The target is dihydrofolate reductase from the Patescibacteria group.

Target sequence: MLSFLKKFLPKKQSKIIIIAAIQNDRGIGYQDNLIHHIKKDMQHFVNQTTGHTVVMGRKNWETIPEKFRPFKNRQSIIITRNKNYTAAGALVTHSLEEAIIKASSEKIYIIGGGEIYKQVLAYADTLDLTIINANKPADTFFPEFENKFKVVQSSEEMYDEESHTSYIFTVWEKKK

Starting binder sequence: MSEEERDELEEAREQFREALKMFLDRMKKATTEEEIQNFFLYIASRGMSKRLAEEILKRLEKE

Folding the sequences together gives this model.
Amino acid sequence: MLSFLKKFLPKKQSKIIIIAAIQNDRGIGYQDNLIHHIKKDMQHFVNQTTGHTVVMGRKNWETIPEKFRPFKNRQSIIITRNKNYTAAGALVTHSLEEAIIKASSEKIYIIGGGEIYKQVLAYADTLDLTIINANKPADTFFPEFENKFKVVQSSEEMYDEESHTSYIFTVWEKKK
Amino acid sequence: MSEEERDELEEAREQFREALKMFLDRMKKATTEEEIQNFFLYIASRGMSKRLAEEILKRLEKE
């Protein structure tokens, strides 16, 4: 049956979305710790990723306590160079291409960390970025992206009372 | 240790304490295991260290 051959062709409908929170200088971390704690950014992250495939590096997977893995409402895919790595509750892959092929959902959210963001930027269709109006010390940065992506959606400016920090949610699409 | 390095270390410790307090306060309000799982996934995504995650877990288990 000719239709079974099409199962081996890549499907064009996968959408690769990087989701991240960055401050003005694109800082995302400092000495292996996050630098911002925006309540609505957490709600946004949960809302966007629930029901979809999430892709992360091995180090990020390992920060999640074992008792809270796996996640029933998301497919978890790990990218690692360690060919002997195993992870109960996640698919272990060794390249972004493999992760895309094995993803079960149309939307594929790349959730970090910093090493993964730099690696995958060239493949992303969309950036789902929380822009935090802050200049805290940082030593880990989201890659430069404005020469390759244009903003297509931007929220109103919002304020997080707990952290005394303003922020916006933005969607960026790859320039043609 | 230079003065600049000492200042950076003090800033990192303060940021760790602030993160710990904020996430612990939020996680104590969680009413479902799924909410706690979402917190840890979010923290992992945003670059949290394993050390911060372990400290949060220890404090939640004390309660």

Every structure and every effect on binding described here is computed, not measured.

Round 1 makes three swaps in the binder, one per helix: leucine in place of Glu8, glutamine in place of Arg46 and histidine in place of Lys50. Computed binding is essentially unchanged. Gln46 keeps the arginine's contact with target Leu34 but gives up Ala20, Ala21 and the salt bridge to Asp41. Leu8 now rests on target Pro137, and His50 hydrogen-bonds to the backbone of target Glu62, so gains may offset losses. The starting design remains the parent sequence, the best so far, on which the next swaps are made.

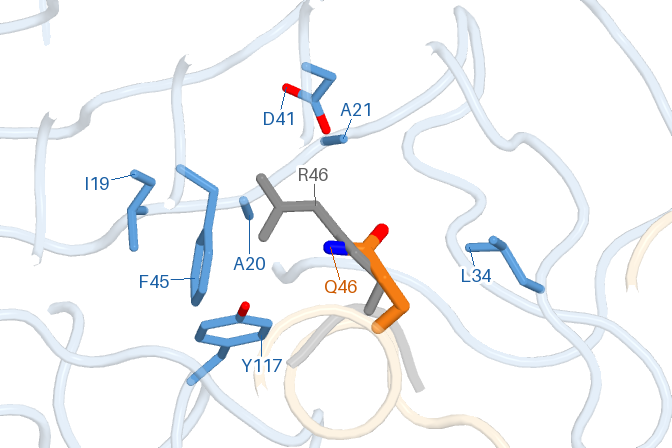
Glutamine in place of Arg46 near target Ala21, Leu34 and Asp41, with the old side chain gray, the new one orange and target residues blue. Here and below, any dashes link polar atoms that lie close in one sampled model; the text follows the consensus of the predictions, so the two can differ.

Round 2 puts tyrosine in place of Phe39 and histidine in place of Tyr42, both in helix 2. The variant ranks worse and is dropped. Tyr39 still lies against target Met42, and His42 keeps a hydrogen bond to target Asp41, but no longer packs against that residue. The smaller, more polar ring may fill the site less well, although the two swaps cannot be separated.

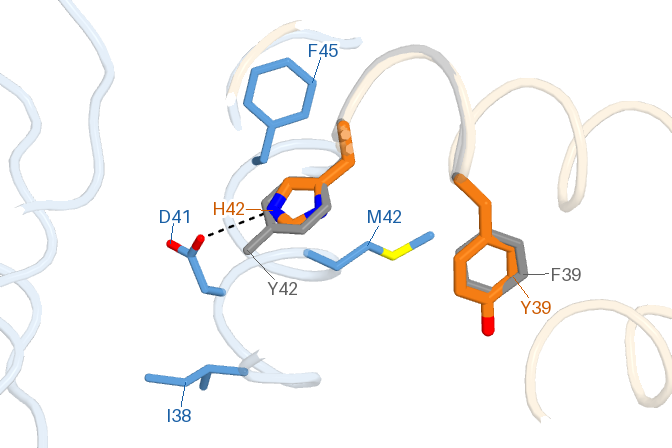
Histidine in place of Tyr42 and tyrosine in place of Phe39, beside target Asp41, Met42 and Phe45.

Round 3 tries glutamine in place of Tyr42 and proline in place of Glu61. The result is a large predicted loss, and the binder cannot be placed reliably on the target. In the parent sequence, Tyr42 covers target Asp41, Met42 and Phe45, while Glu61 pairs with target Lys67. Losing the aromatic ring could be responsible, as could a proline disturbing the end of helix 3.

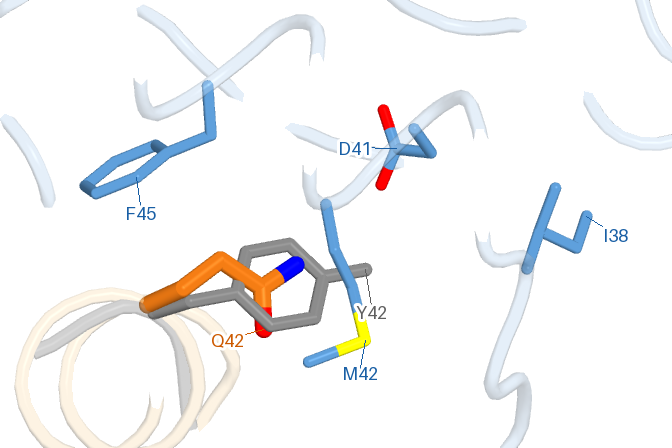
Glutamine in place of Tyr42, with target Asp41, Met42 and Phe45.

Round 4 combines glutamate in place of Phe23, leucine in place of Met27 and alanine in place of Ser45. It ranks about level with the parent sequence, which is retained. In helix 1, Glu23 trades contact with target Leu34 for a hydrogen bond to target His37, while position 27 has no lasting contact either way. In helix 2, Ala45 still fits against target Phe45 and Ile111, without the hydroxyl that bonded to the Ile111 backbone. That bond appears dispensable in this combination.

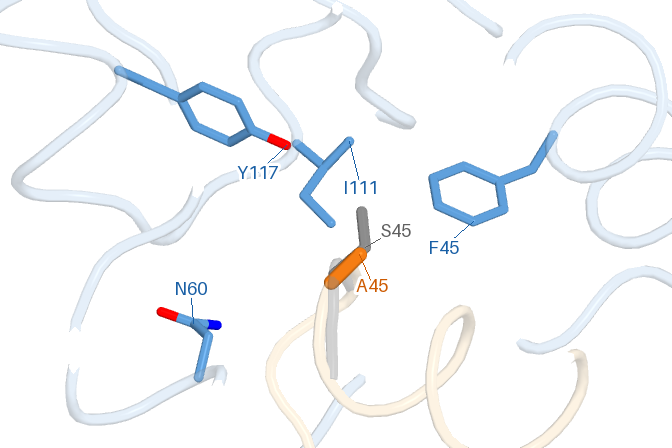
Alanine in place of Ser45, near target Phe45 and Ile111.

Round 5 places leucine in place of Glu8 alongside histidine in place of Glu33. The modelled interface improves, and both swaps enter the parent sequence. Glu8 only grazed target Tyr30 and Gln31, whereas Leu8 finds a nonpolar partner in target Pro137. His33, early in helix 2, keeps the contact with target Phe68, whose ring may suit an imidazole better than a carboxylate. Binder Ala44 and Ala53 also settle against target Thr63. Leu8 brought no net gain with different companions in round 1, but neither swap is tested alone.

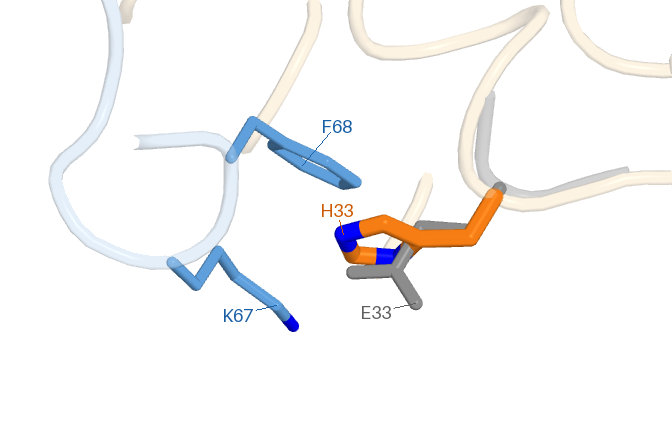
Histidine in place of Glu33, beside target Lys67 and Phe68.

Round 6 introduces proline in place of Ala12, arginine in place of Asn38 and leucine in place of Phe40. Computed binding goes down sharply, leaving no trustworthy model of the complex. Ala12 sat against target Tyr30 and Gln31, Asn38 hydrogen-bonded to target Arg74, and Phe40 lay on target Pro65 and Phe68. Each swap is suspect: proline can break helix 1, arginine brings a positive charge toward another, and leucine offers less surface than phenylalanine.

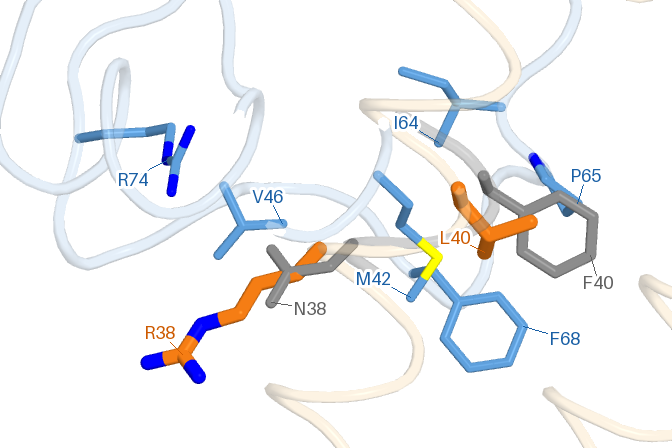
Leucine in place of Phe40 and arginine in place of Asn38, with target Val46, Pro65, Phe68 and Arg74.

Round 7 changes helix 1, with phenylalanine in place of Gln15 and tyrosine in place of Arg26. This design is expected to be a weaker binder. Phe15 reaches target Tyr30, Ile35, Lys136 and Pro137, a surface the glutamine hardly engaged. Tyr26 lies against target Lys39 and Met42, but lacks the arginine's salt bridge to target Glu162 and its hydrogen bond to the His37 backbone. Those polar links may be worth more than the added packing.

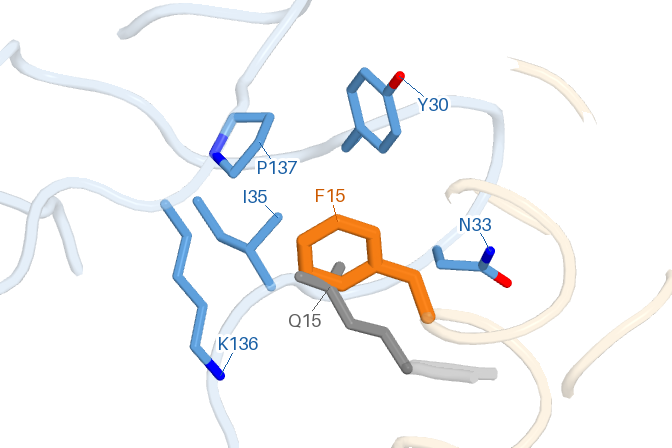
Phenylalanine in place of Gln15, among target Tyr30, Ile35, Lys136 and Pro137.

Round 8 uses valine in place of Phe16, glutamine in place of Glu34 and glycine in place of Phe40. It ranks far worse, and its position on the target is uncertain. Before the swaps, Phe16 touched target Asn33 and Glu34 hydrogen-bonded to target Asn73. Glycine removes the whole side chain that covered target Pro65 and Phe68, and it tends to loosen helices. As in round 6, losing Phe40 is a plausible cause, though not an isolated one.

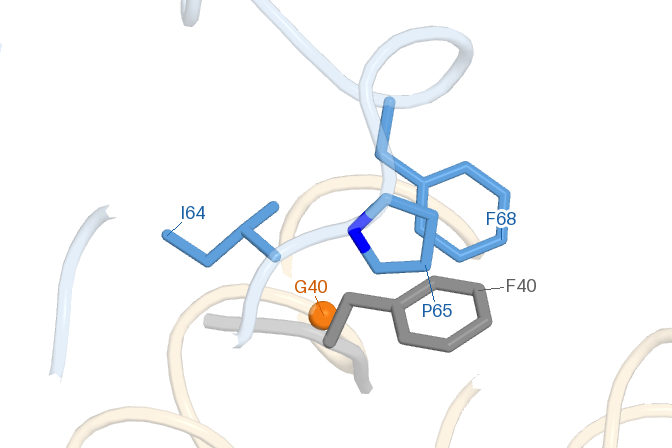
Glycine in place of Phe40, next to target Ile64, Pro65 and Phe68.

Round 9 has glutamate in place of Asp7, alanine in place of Ser45 and glycine in place of Ala53. The modelled interface deteriorates. Position 7 has no consistent target partner, and Ala45 again keeps its packing without the hydrogen bond. In helix 3, Gly53 scarcely reaches target Thr63, which binder Ala44 also leaves. Since Ala45 was tolerated in round 4, suspicion leans toward the glycine.

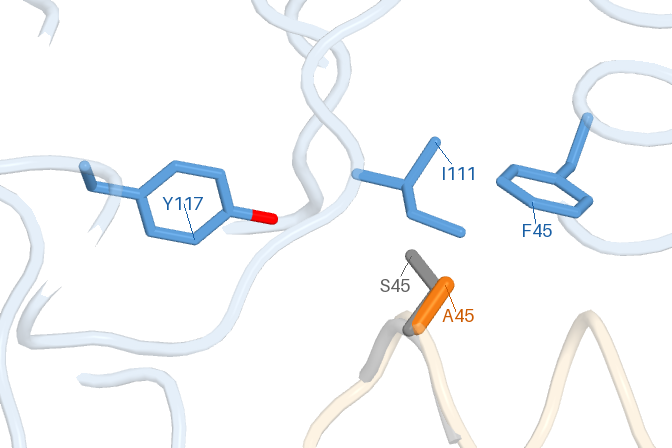
Alanine in place of Ser45, with target Phe45, Ile111 and Tyr117.

Round 10 sets arginine in place of Met22 and lysine in place of Leu41. The predicted loss is large, and no dependable arrangement of the complex emerges. Met22 leaned on target His37 and Glu162, while Leu41 nestled among target Phe45, Phe71, Arg74 and Ile111. Burying a lysine in that largely hydrophobic pocket, next to an arginine, is probably costly, though Arg22 may contribute.

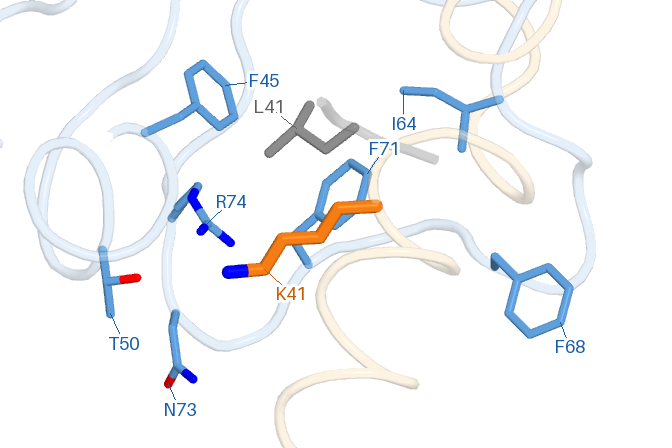
Lysine in place of Leu41, with the variant superimposed on the earlier design's pose, near target Phe45, Phe71 and Arg74.

Round 11 tests leucine in place of Glu11, phenylalanine in place of Leu41 and isoleucine in place of Met48. Computed binding goes down. Position 11 stays on target Pro137, and loop position 48 stays on target Leu34. Phe41 keeps the leucine's partners and adds target Val54, while binder Ser45 loses its bond to the backbone of target Ile111. These contacts do not clearly explain the loss, but reaching more of a pocket evidently does not guarantee a better design.

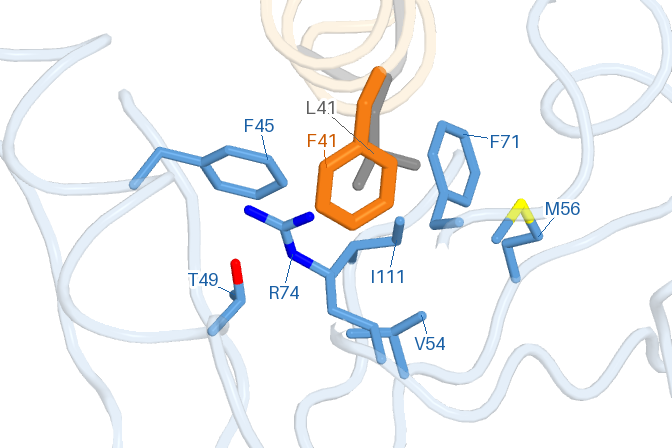
Phenylalanine in place of Leu41, among target Phe45, Val54, Phe71, Arg74 and Ile111.

Round 12 brings leucine in place of Gln15, glutamine in place of Glu34 and valine in place of Ile36. The variant is expected to be a much weaker binder. Leu15 gains contact with target Tyr30 and Ile35, and Val36 remains on target Phe68, but Gln34 loses the hydrogen bond to target Asn73. Bonds from binder Arg26 to target His37 and from binder Ser49 to target Asn33 also vanish. Gln34 features in round 8 too, which suggests that the carboxylate matters without proving it.

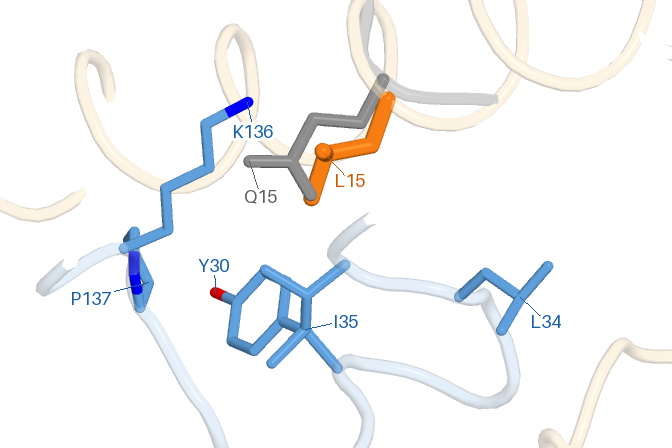
Leucine in place of Gln15, near target Tyr30 and Ile35.

Round 13 puts glutamine in place of Phe39, histidine in place of Arg46 and alanine in place of Glu61. Computed binding holds roughly steady, and the swaps are not kept. Gln39 still meets target Met42. His46 exchanges the salt bridge with target Asp41 for a hydrogen bond to the backbone of target Ala21, and Ala61 lets go of target Lys67. Neither salt bridge seems essential, which for Arg46 agrees with round 1.

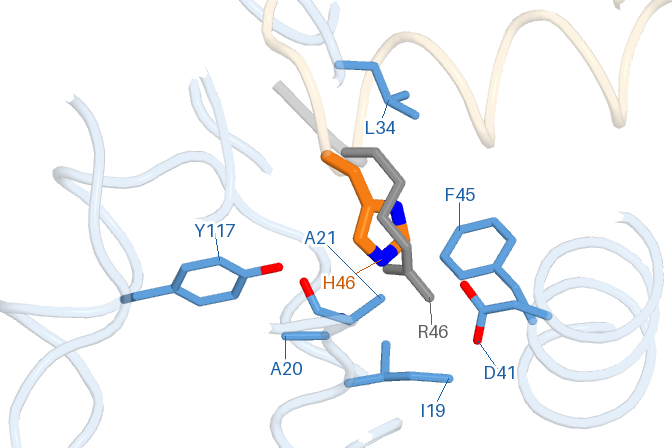
Histidine in place of Arg46, beside target Ala21, Leu34 and Asp41.

Round 14 pairs serine in place of Tyr42 with glycine in place of Ala53. The modelled interface deteriorates severely. Ser42 touches target Met42 and Phe45 but no longer bonds to Asp41, presumably because its hydroxyl cannot reach as far. Gly53 again loosens contact with target Thr63. The loss was smaller when Gly53 appeared in round 9, and all three designs lacking Tyr42 rank below their parents, so the tyrosine looks important.

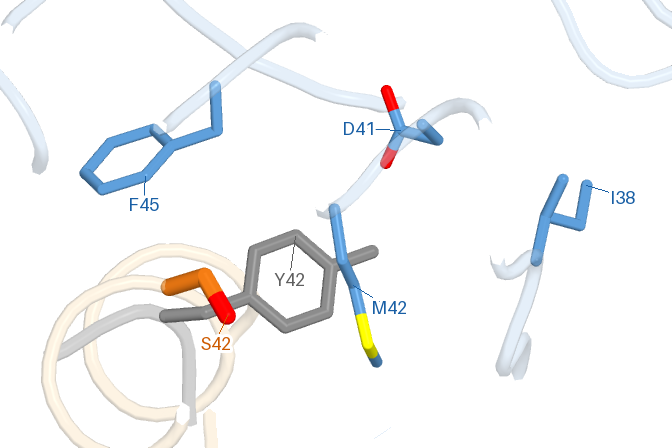
Serine in place of Tyr42, with target Asp41, Met42 and Phe45.

Round 15 tries tryptophan in place of Ile36 and tryptophan in place of Asn38, both in helix 2. Computed binding goes down steeply. The new rings keep the respective contacts with target Phe68 and Val46 without finding further partners, and Trp38 forfeits the hydrogen bond to target Arg74. Together with round 6, this hints that position 38 needs a compact hydrogen-bond acceptor, although bulk at position 36 could also hurt.

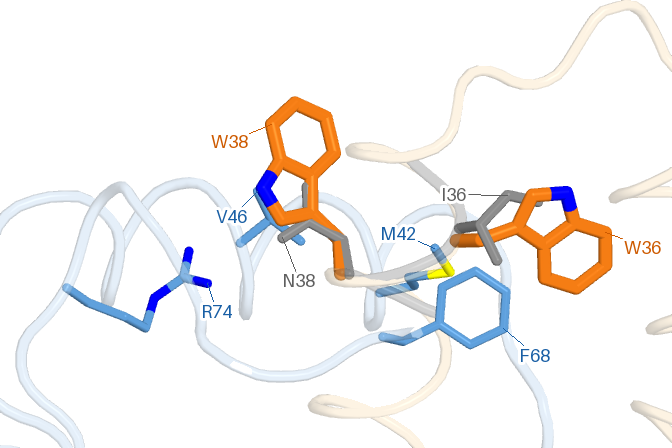
Tryptophan in place of both Asn38 and Ile36, near target Val46, Phe68 and Arg74.

Round 16 uses leucine in place of Phe16 and threonine in place of Ser45. The outcome is a predicted loss. Leu16 preserves contact with target Asn33, though binder Ser49 stops hydrogen-bonding to it. Thr45 still touches target Ile111 but loses both the bond to its backbone and the contact with target Phe45. A branched side chain may fit poorly here.

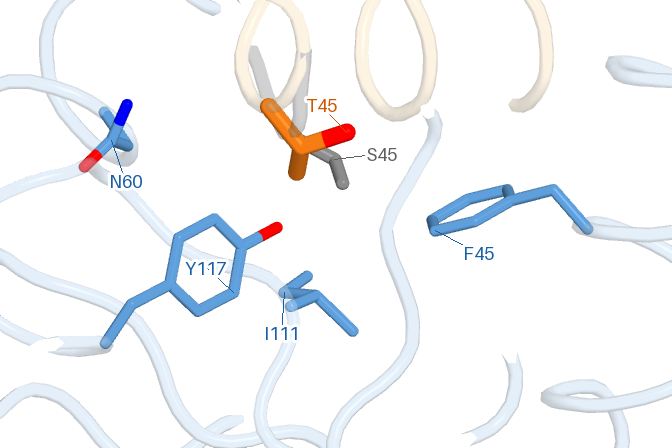
Threonine in place of Ser45, beside target Phe45 and Ile111.

Round 17 combines glutamate in place of Phe23, leucine in place of Ile43 and alanine in place of Ser45. The outcome is a predicted gain, and all three swaps join the parent sequence. Glu23 hydrogen-bonds to target His37, Ala45 sits against target Phe45 and Ile111, and Leu43 only brushes target Leu34. The binder loop after helix 2 gains contacts: the backbone of Gly47 bonds to that of target Leu34, Met48 meets target Thr63, and the backbone of Ser49 bonds to target Asn33. Binder Leu41 and Ala44 give up some packing.

Glu23 and Ala45 brought no net gain in round 4, so context seems to matter. Leucine favors a helix more than isoleucine does and may help position the loop, but the two designs also differ at positions 8, 27 and 33.

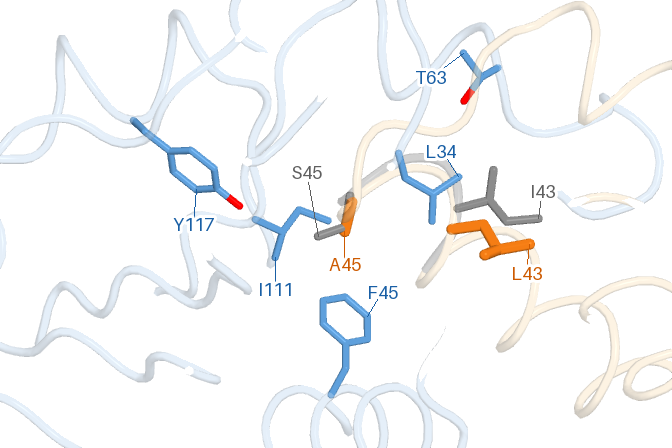
Alanine in place of Ser45 and leucine in place of Ile43, with target Leu34, Phe45, Thr63 and Ile111.

Round 18 introduces lysine in place of Glu5 and isoleucine in place of Phe16, both in helix 1. The design ranks worse. Position 5 has no stable contact before or after. Phe16 only skims target Asn33 in this parent sequence, whereas Ile16 lies against target Leu34 and His36, and binder Leu9 gains target Tyr30. The contacts do not account for the result.

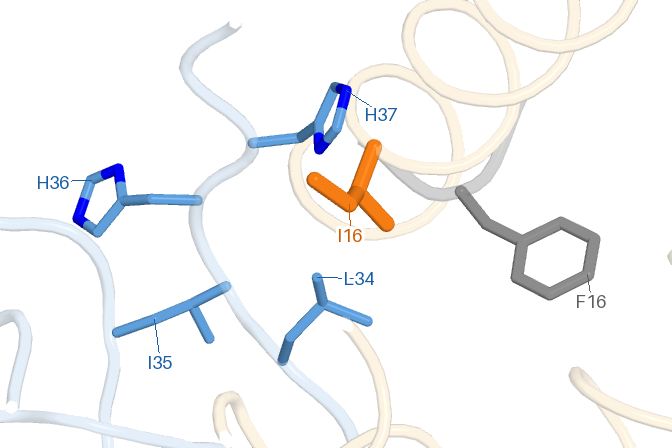
Isoleucine in place of Phe16, with the old binder superimposed on the new pose, near target Leu34 and His36.

Round 19 tests alanine in place of Arg13 and glutamate in place of Gln37. The ranking hardly moves, so the parent sequence stands. Position 13 makes no persistent contact with the target. Glu37 stays against target Phe68 and Phe71, but a carboxylate cannot donate the glutamine's hydrogen bonds to the backbone of target Phe68 and Pro70. Packing may be the main contribution at this position.

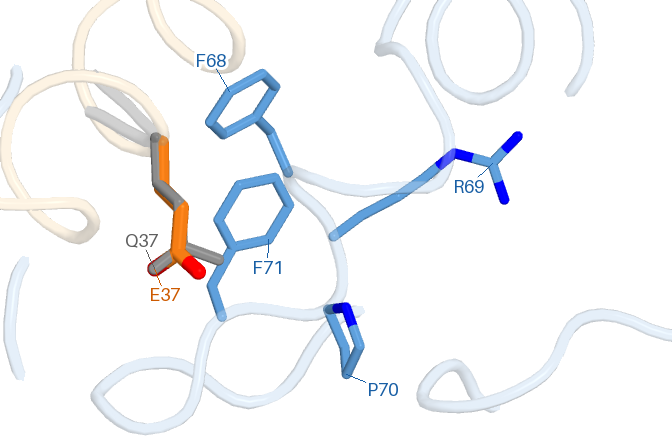
Glutamate in place of Gln37, alongside target Phe68, Pro70 and Phe71.

The best design overall is that of round 17, which carries Leu8, Glu23, His33, Leu43 and Ala45. It ranks far better than the starting binder, and its interface is predicted with confidence.

Final binder sequence: MSEEERDLLEEAREQFREALKMELDRMKKATTHEEIQNFFLYLAARGMSKRLAEEILKRLEKE

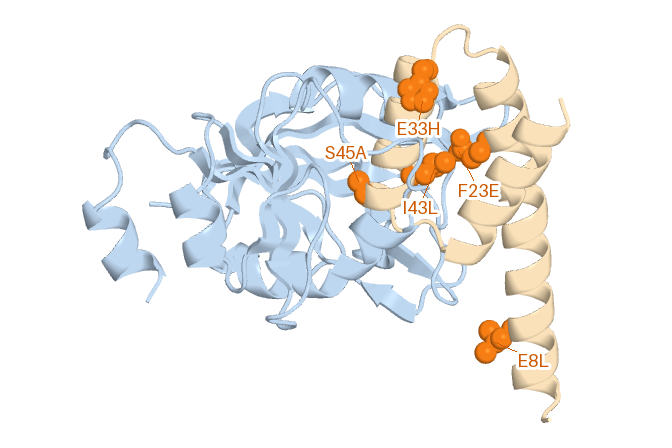
The whole final complex, with the target pale blue, the binder pale orange and side chains that differ from the start shown as orange spheres.

Against this target, the predictions favor an interface carried by helix 2, with the caution that every swap was judged in combination. They favor an aromatic residue at binder position 40 against target Pro65 and Phe68, leucine at 41 in the pocket lined by target Phe45 and Phe71, and tyrosine at 42 to cover target Met42 and Phe45 while bonding to Asp41. Position 45 suits a small, unbranched side chain. Around this core, binder Glu34 and Asn38 supply hydrogen bonds to target Asn73 and Arg74, and His33 rests on target Phe68 and bonds to the Lys67 backbone.

On helix 1, the favored design holds target His37 through the polar side chains of Glu23 and Arg26, with the arginine also pairing with target Glu162. The binder loop at positions 47 to 49 uses its backbone to bond to target Asn33 and Leu34. Binder positions 37, 39, 46 and 61 appear more forgiving. The predictions argue against shrinking the aromatic residues at 40 and 42, adding charge or bulk at 38 and 41, putting glycine or proline into the helices, and pursuing extra hydrophobic contact at 15 and 16.